Scientist: How does an antibody grip a surface where acidic side chains crowd beside a hydrophobic patch? That is the problem posed by this site on YqzH, an uncharacterized protein from Bacillus subtilis.

The target sequence is: MEKFVEKMLGQALRQYGRNVAIDPLSPYEKQSLKAALQERRNEEPDEDLHAHIEDIIYDYVTNQGLFS

The starting antibody Fv, numbered sequentially along each chain, is: VH: QVQLVESGGGVVRPGRSLRLSCAASGFTFSKYSMNWVRQAPGKGLEWVAYIRKKRNQKYYRDSVKGRFTISRDDSKNTLYLQMNSLRTEDTAVYYCARADLVDVDGTYSMAVLDVWGLGTTVTVSS VL: DIVMTQSPLSLSVTPGEPASISCRSSQSLLLSDGDSSLDWYLQKPGHSPQLLIYLASNRASGVPDRFSGSGSGTEYTLKISRVEAEDVGVYYCMQSLFYPLTFGQGTKLEIK

Backbone model:
Amino acid sequence: MEKFVEKMLGQALRQYGRNVAIDPLSPYEKQSLKAALQERRNEEPDEDLHAHIEDIIYDYVTNQGLFS
Amino acid sequence: QVQLVESGGGVVRPGRSLRLSCAASGFTFSKYSMNWVRQAPGKGLEWVAYIRKKRNQKYYRDSVKGRFTISRDDSKNTLYLQMNSLRTEDTAVYYCARADLVDVDGTYSMAVLDVWGLGTTVTVSS
Amino acid sequence: DIVMTQSPLSLSVTPGEPASISCRSSQSLLLSDGDSSLDWYLQKPGHSPQLLIYLASNRASGVPDRFSGSGSGTEYTLKISRVEAEDVGVYYCMQSLFYPLTFGQGTKLEIK
Repeated sequence: MEKFVEKMLGQALRQYGRNVAIDPLSPYEKQSLKAALQERRNEEPDEDLHAHIEDIIYDYVTNQGLFS
Repeated sequence: QVQLVESGGGVVRPGRSLRLSCAASGFTFSKYSMNWVRQAPGKGLEWVAYIRKKRNQKYYRDSVKGRFTISRDDSKNTLYLQMNSLRTEDTAVYYCARADLVDVDGTYSMAVLDVWGLGTTVTVSS
Repeated sequence: DIVMTQSPLSLSVTPGEPASISCRSSQSLLLSDGDSSLDWYLQKPGHSPQLLIYLASNRASGVPDRFSGSGSGTEYTLKISRVEAEDVGVYYCMQSLFYPLTFGQGTKLEIK
């Protein structure tokens, strides 16, 4: 996963209260988000990276709500 | 051919409202995300708001959150900015700008502001 | 928010001579080798802004090849190899990596 994509994921996660400087993405989380990003790019090729990242992070944090 | 034309600017007192419109022509409006960018007299450019194509996703600069609402009507090829509780610091020329996609190494697309409107002037003074 | 800082803020150039405008970001805008999420706009007097350079170094359609962009990470440069009278106006850099989108302060280019 490219360094700038990790930065964009981290920035998007901050909107939901996660600071990746203190609570880094695990290798498993990175792989899961990378796969989700590729799937979104395949489904909506006419969309920018920022929009895809916002979509996958929204889905990630709302599905993580199942932990609580 | 591709053109964006803003309207709805004017002179109002603080606390009042204005609704800006941006009429698009020469392209398929519904396929593009849109932005508002403003420029205070003698000052630089300042991004105001964004609305995503096909989805009702919106972003705002902090100073306008809760006061301004960006919206679009794809059937009328028109972008809107509803400006409530106007302040003197909102005085500016307001531009609408089209976001288009540019390719990064064949893997990702990023957005650029490739087409800008003519601007409409909003003056908020007592 | 990413702070964009331009220098100089004003520039007076003899026609036919080169000009150089710098833009610095408060954090890296690098996307890949050669591409950064940094665009340049020109606002000619009395006109709306127009896109000049996108992804740090790519000229927009119709932009003369005397305009070139370079830079990576946090430091970017717009160069005009031979300034012409039609190049007068205010040049802005903008980052598009994170919302809010942010512009530099602008650099006013004038002819001596």

Colleague: Charged groups need partners when they leave water, while nonpolar ones need a close fit. All the structures and binding outcomes here are computed, and only experiments could confirm them.

Scientist: What does heavy-chain M110F do?

Colleague: Met110, in CDR-H3, rests against target Leu49. The mutant comes out behind the starting design in the prediction. The ring reaches target Phe4 and Met8 as well as Leu49, so the contacts don't explain the setback.

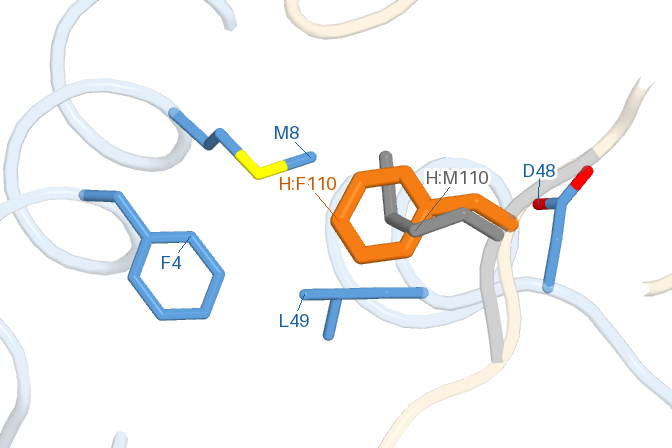
Heavy-chain M110F, with the old side chain gray, the new one orange, and target Phe4, Met8, Asp48 and Leu49 blue. Here and below, any dashes link polar atoms that lie close in one sampled model; only those that persist from model to model count as bonds in the text.

Scientist: And heavy-chain T107E?

Colleague: Thr107 hydrogen-bonds through its backbone to target Arg41. The replacement is computed to be slightly favorable and is carried forward. The backbone bond stays, while the new carboxylate sits near target Glu2. Like charges should repel, so the gain has no obvious source.

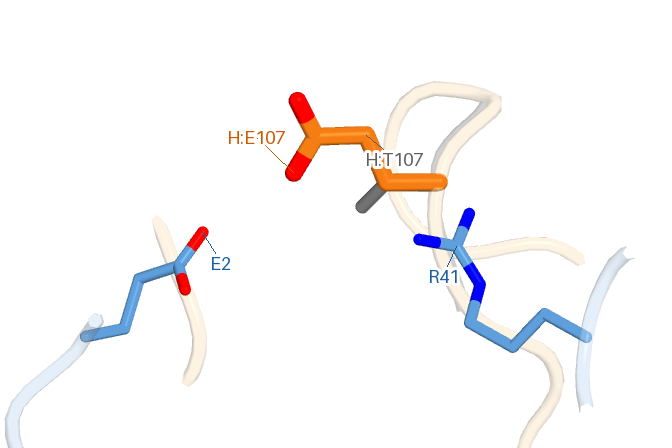
Heavy-chain T107E beside target Glu2 and Arg41.

Scientist: What about heavy-chain M110F on that background?

Colleague: Met110 still lies against target Leu49. This mutant is a poorer predicted binder than the best design so far. Phenylalanine now meets target Phe4, Leu49 and His50, but again wider contact brings no advantage.

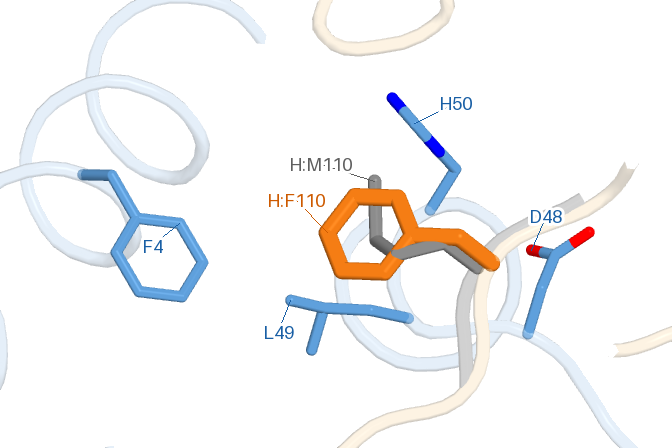
Heavy-chain M110F with target Phe4, Asp48, Leu49 and His50.

Scientist: Suppose heavy-chain Q57N, L101Y and Y108W come together?

Colleague: Gln57 touches target Glu54, and Leu101 lies along target Asp46, Glu47 and Asp48. Tyr108 hydrogen-bonds to target Glu2 and contacts Phe4, Arg41 and Leu49. The mutant is far less likely to bind, by the model. Its placement is too uncertain to read contacts from. The larger rings may not fit, but no single replacement can be blamed.

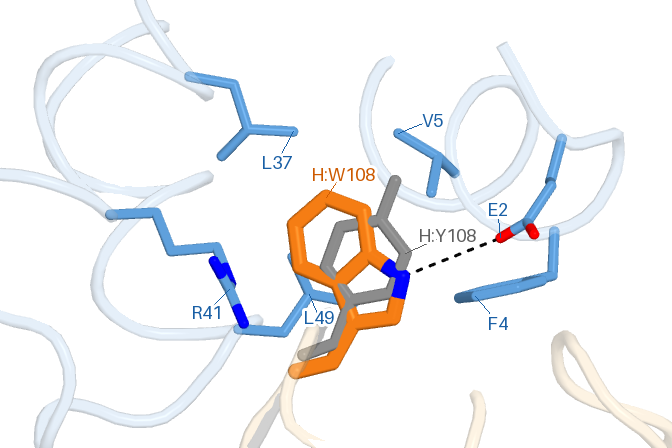
Heavy-chain Y108W among target Glu2, Phe4, Val5, Leu37, Arg41 and Leu49.

Scientist: How does heavy-chain R55Y fare?

Colleague: Arg55, in CDR-H2, forms salt bridges with target Glu44 and Asp55, close to the target's positive Arg40. Predicted binding is about unchanged, and arginine stays. Tyrosine only grazes those acids, but heavy-chain Lys54 picks up a bridge to Glu44. That, with less repulsion from Arg40, may offset the loss.

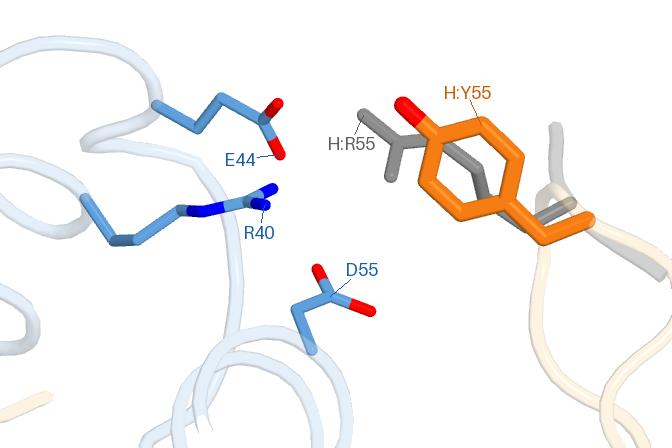
Heavy-chain R55Y near target Arg40, Glu44 and Asp55.

Scientist: And light-chain L30M?

Colleague: Leu30, in CDR-L1, just brushes target Phe4. The prediction is essentially level, so leucine is retained. Methionine is equally peripheral, which probably explains the indifference, although heavy-chain Tyr108 loses contact with target Glu2.

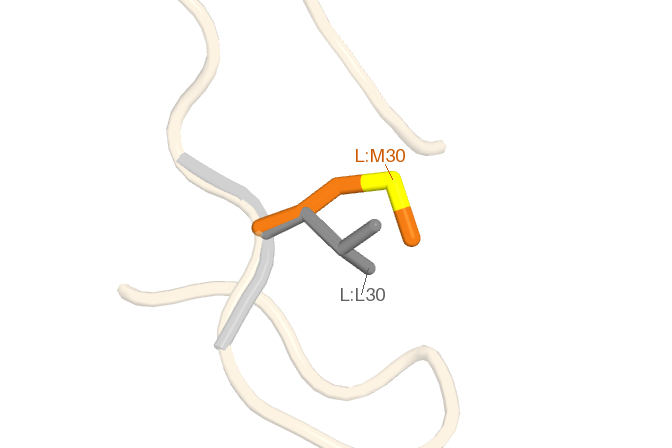
Light-chain L30M, with no target residue close enough to be drawn.

Scientist: What happens with heavy-chain E107G?

Colleague: Glu107 has its backbone bond to target Arg41 and its charge near target Glu2. Glycine comes out slightly ahead in the prediction and joins the best design so far. The bond survives, the like-charge pairing disappears, and the backbone of light-chain Ser28 regains a bond to target Lys7. Threonine, glutamate and glycine all bond to Arg41, suggesting that this position works mainly through its backbone.

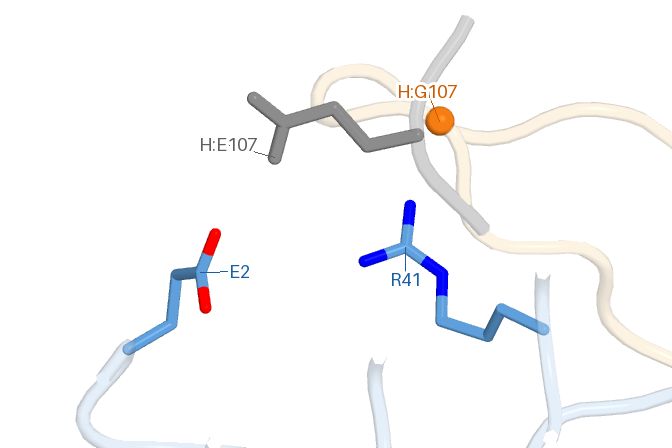
Heavy-chain E107G beside target Glu2 and Arg41.

Scientist: What about its neighbor, with heavy-chain Y108Q?

Colleague: Tyr108 bonds to target Glu2 and nestles among Phe4, Val5, Arg41 and Leu49. The replacement is computed to be unfavorable. Glutamine keeps only Arg41 and Leu49, and among other shifts, heavy-chain Arg55 loses its bridge to target Asp55. Tyrosine's shape probably lets it cover the nonpolar patch while placing a hydroxyl at Glu2.

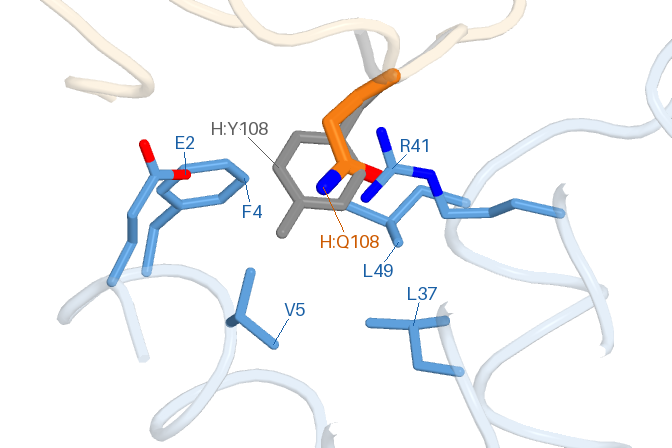
Heavy-chain Y108Q among target Glu2, Phe4, Val5, Leu37, Arg41 and Leu49.

Scientist: How about heavy-chain R52N and S109I with light-chain F98D?

Colleague: Arg52 forms salt bridges with target Glu44, Glu47 and Asp55. Ser109 pairs backbone to backbone with target Leu49, and Phe98 leans on target Lys7, Met8 and Gln11. This is a much poorer predicted binder, with no reliable bound arrangement. Removing a positive charge from the acidic cluster and a ring from the helix surface could both hurt, but the effects aren't separated.

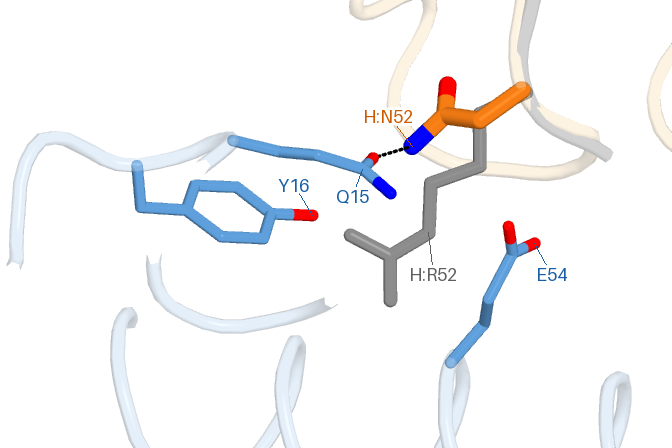
Heavy-chain R52N, with the old binder laid onto the new pose, near target Gln15, Tyr16 and Glu54.

Scientist: What does heavy-chain L101K give?

Colleague: Leu101 lies along the target's Asp46, Glu47 and Asp48 loop. The mutant is about as likely to bind, by the model, and isn't adopted. Lysine touches Asp46 without forming a salt bridge. Heavy-chain Tyr59 gains a hydrogen bond to target Glu54, while heavy-chain Arg52 loses its bridge to target Glu44, so gains and losses may cancel.

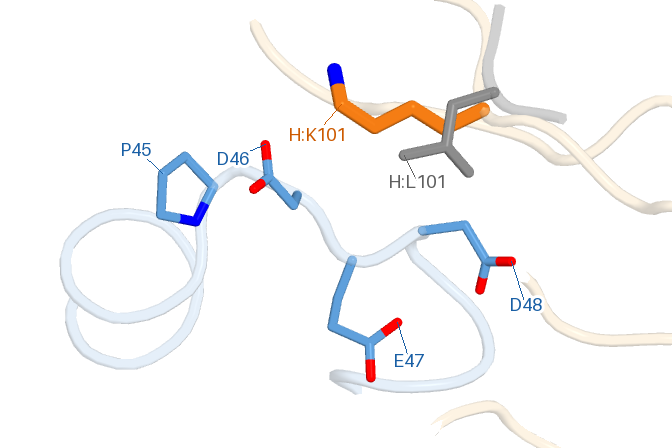
Heavy-chain L101K along target Pro45, Asp46, Glu47 and Asp48.

Scientist: And heavy-chain G106E with light-chain L31W and F98N?

Colleague: Gly106 makes a backbone bond to target Arg41, Leu31 touches target Phe4, and Phe98 covers target Lys7, Met8 and Gln11. The combination comes out far behind in the prediction. Glu106 keeps the bond, Trp31 spreads over target Glu2, Phe4, Met8 and Leu49, and Asn98 trades the ring's packing for a hydrogen bond to Gln11. Heavy-chain Tyr108 loses target Glu2, and heavy-chain Lys53 loses its bridge to target Glu47. These losses may outweigh the new contacts, though no replacement is isolated.

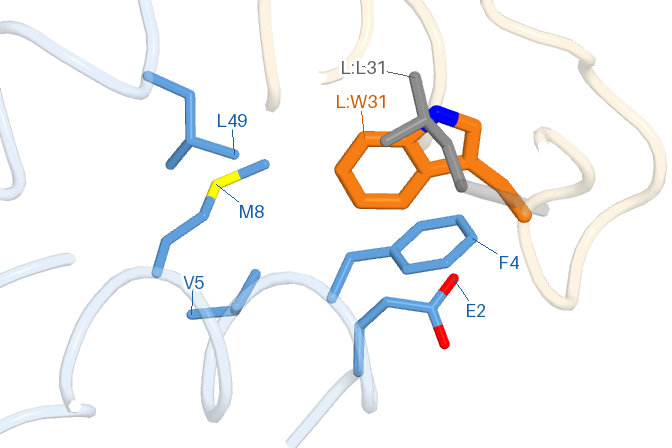
Light-chain L31W with target Glu2, Phe4, Val5, Met8 and Leu49.

Scientist: What about heavy-chain M110L?

Colleague: Met110 contacts target Leu49. Leucine makes a poorer predicted binder. It still touches Leu49, but salt bridges disappear between heavy-chain Arg52 and target Asp55, and between heavy-chain Lys53 and target Glu47. The side chain here may influence how the rest of the antibody sits.

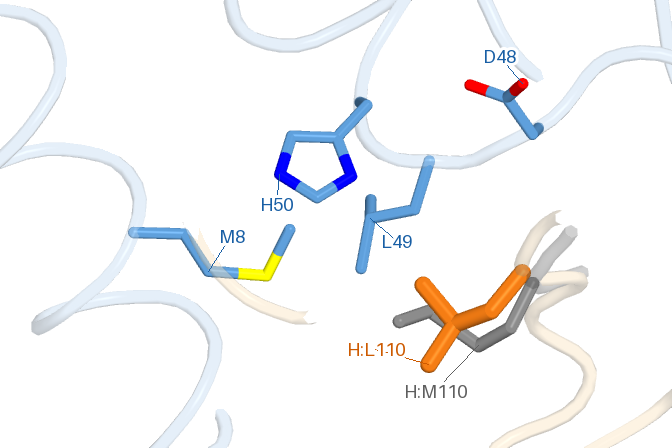
Heavy-chain M110L with target Met8, Asp48, Leu49 and His50.

Scientist: Suppose heavy-chain Y59H and M110Y accompany light-chain L31V?

Colleague: The old residues touch target Glu54, Leu49 and Phe4, respectively. Together the replacements are computed to be unfavorable. Tyr110 and Val31 keep their partners, but His59 only skims target Gln15 and Glu54. Heavy-chain Arg55 loses its bridge to target Asp55, and backbone bonds from heavy-chain Gly106 and light-chain Ser28 go too. The thinner polar network may be responsible.

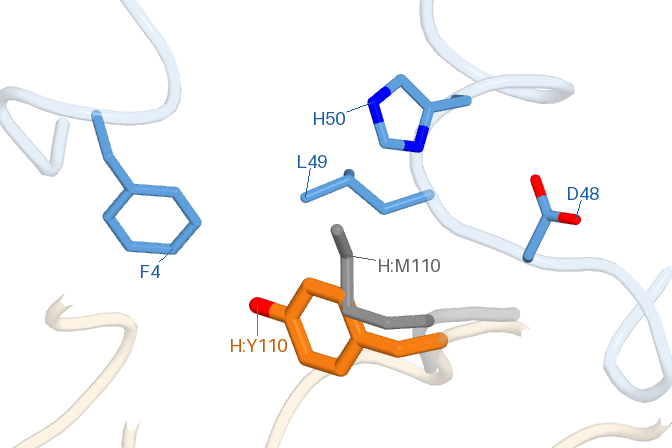
Heavy-chain M110Y with target Phe4, Asp48, Leu49 and His50.

Scientist: How does light-chain F98Y do?

Colleague: Phe98, in CDR-L3, sits against target Lys7, Met8 and Gln11. With tyrosine, the antibody is less likely to bind, by the model. The ring loses Gln11, and light-chain Leu97 loses Met8. Even an added hydroxyl seems to disturb the fit against this helix.

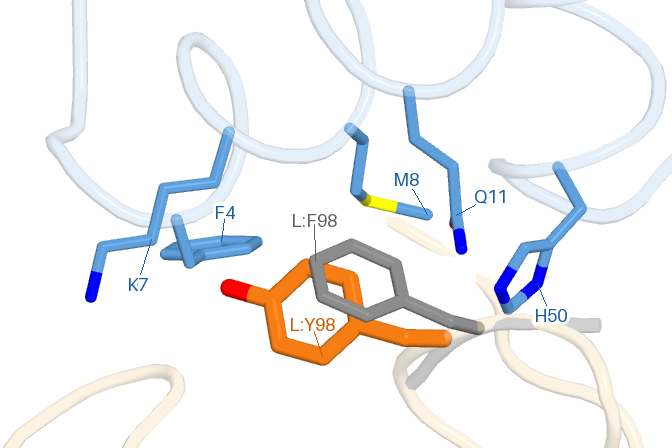
Light-chain F98Y facing target Phe4, Lys7, Met8, Gln11 and His50.

Scientist: And heavy-chain A111S?

Colleague: Ala111 scarcely reaches target Asp48. The mutant is a better predicted binder and becomes the best design so far. Serine hydrogen-bonds to Asp48, with no contacts lost elsewhere. Its small hydroxyl probably gives the carboxylate a partner without crowding the loop.

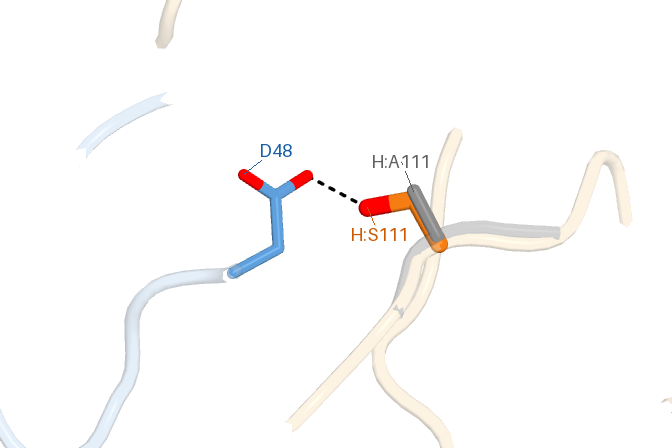
Heavy-chain A111S beside target Asp48.

Scientist: What comes of heavy-chain Y108W, S109T and M110L?

Colleague: Tyr108 spans target Glu2, Phe4, Val5, Arg41 and Leu49, while Ser109 bonds to the Leu49 backbone and Met110 rests against that residue. The mutant comes out behind in the prediction. Trp108 contacts target Leu37, Arg41 and Leu49, giving up Glu2, Phe4 and Val5. Thr109 keeps the backbone pairing and adds a bond to the backbone of target Glu47, but Leu110 makes only glancing contacts. Looser packing on either side of the threonine is a plausible cause.

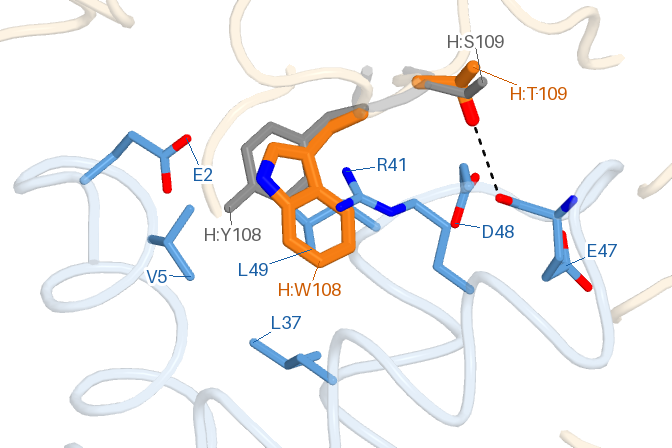
Heavy-chain Y108W and S109T with target Glu2, Val5, Leu37, Arg41, Glu47, Asp48 and Leu49.

Scientist: And heavy-chain S109T and M110F with light-chain G34D?

Colleague: Ser109 and Met110 engage target Leu49 as before, and Gly34 has no lasting contact with the target. The combination is computed to be slightly favorable and is kept. Thr109 preserves the backbone pairing and touches target Asp48, Phe110 meets target Phe4, Met8, Leu49 and His50, and Asp34 finds no consistent partner. M110F alone is unfavorable in the earlier predictions, so its surroundings may matter, but no one replacement earns the credit.

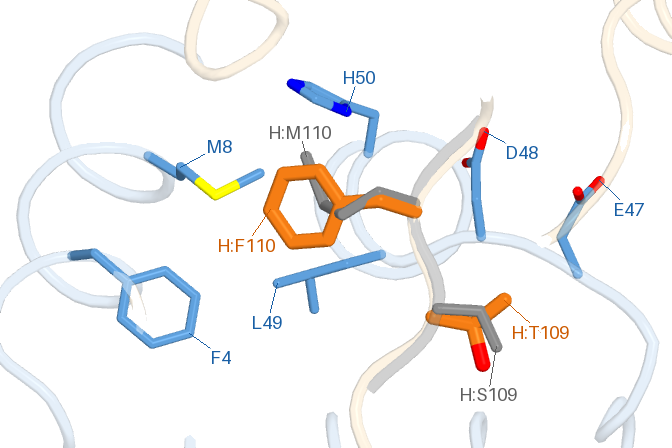
Heavy-chain M110F and S109T with target Phe4, Met8, Glu47, Asp48, Leu49 and His50.

Scientist: Which design is best overall?

Colleague: That one, carrying heavy-chain T107G, S109T, M110F and A111S plus light-chain G34D. It is a far better predicted binder than the start, and its interface is modelled with confidence.

Its sequence is: VH: QVQLVESGGGVVRPGRSLRLSCAASGFTFSKYSMNWVRQAPGKGLEWVAYIRKKRNQKYYRDSVKGRFTISRDDSKNTLYLQMNSLRTEDTAVYYCARADLVDVDGGYTFSVLDVWGLGTTVTVSS VL: DIVMTQSPLSLSVTPGEPASISCRSSQSLLLSDDDSSLDWYLQKPGHSPQLLIYLASNRASGVPDRFSGSGSGTEYTLKISRVEAEDVGVYYCMQSLFYPLTFGQGTKLEIK

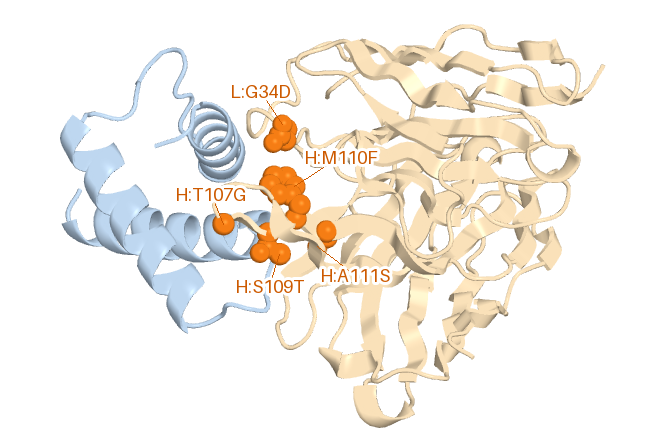
The whole final complex, with the target pale blue, the binder pale orange, and side chains that differ from the start as orange spheres.

Scientist: So what does this target want from a binder?

Colleague: The predictions favor positive side chains at heavy-chain 52 and 53, facing the acidic cluster of target Glu44, Glu47 and Asp55, though that rests mainly on contacts, since neither is replaced alone. Heavy-chain 55 tolerates tyrosine, and extra positive charge at heavy-chain 101 adds nothing evident.

In CDR-H3, they favor glycine at 107 bonding to target Arg41, a backbone pairing from 109 to target Leu49, and a small hydrogen-bond donor at 111 for target Asp48. Around target Phe4 and Met8, they favor particular rings: heavy-chain Tyr108, which also reaches target Glu2, and light-chain Phe98.

They argue against polar replacements at light-chain 98, giving up tyrosine at heavy-chain 108, and leucine at heavy-chain 110. Methionine suits that position, with phenylalanine coming out ahead only in combination. Bulk added just to touch more of the target is no dependable route to better predicted binding.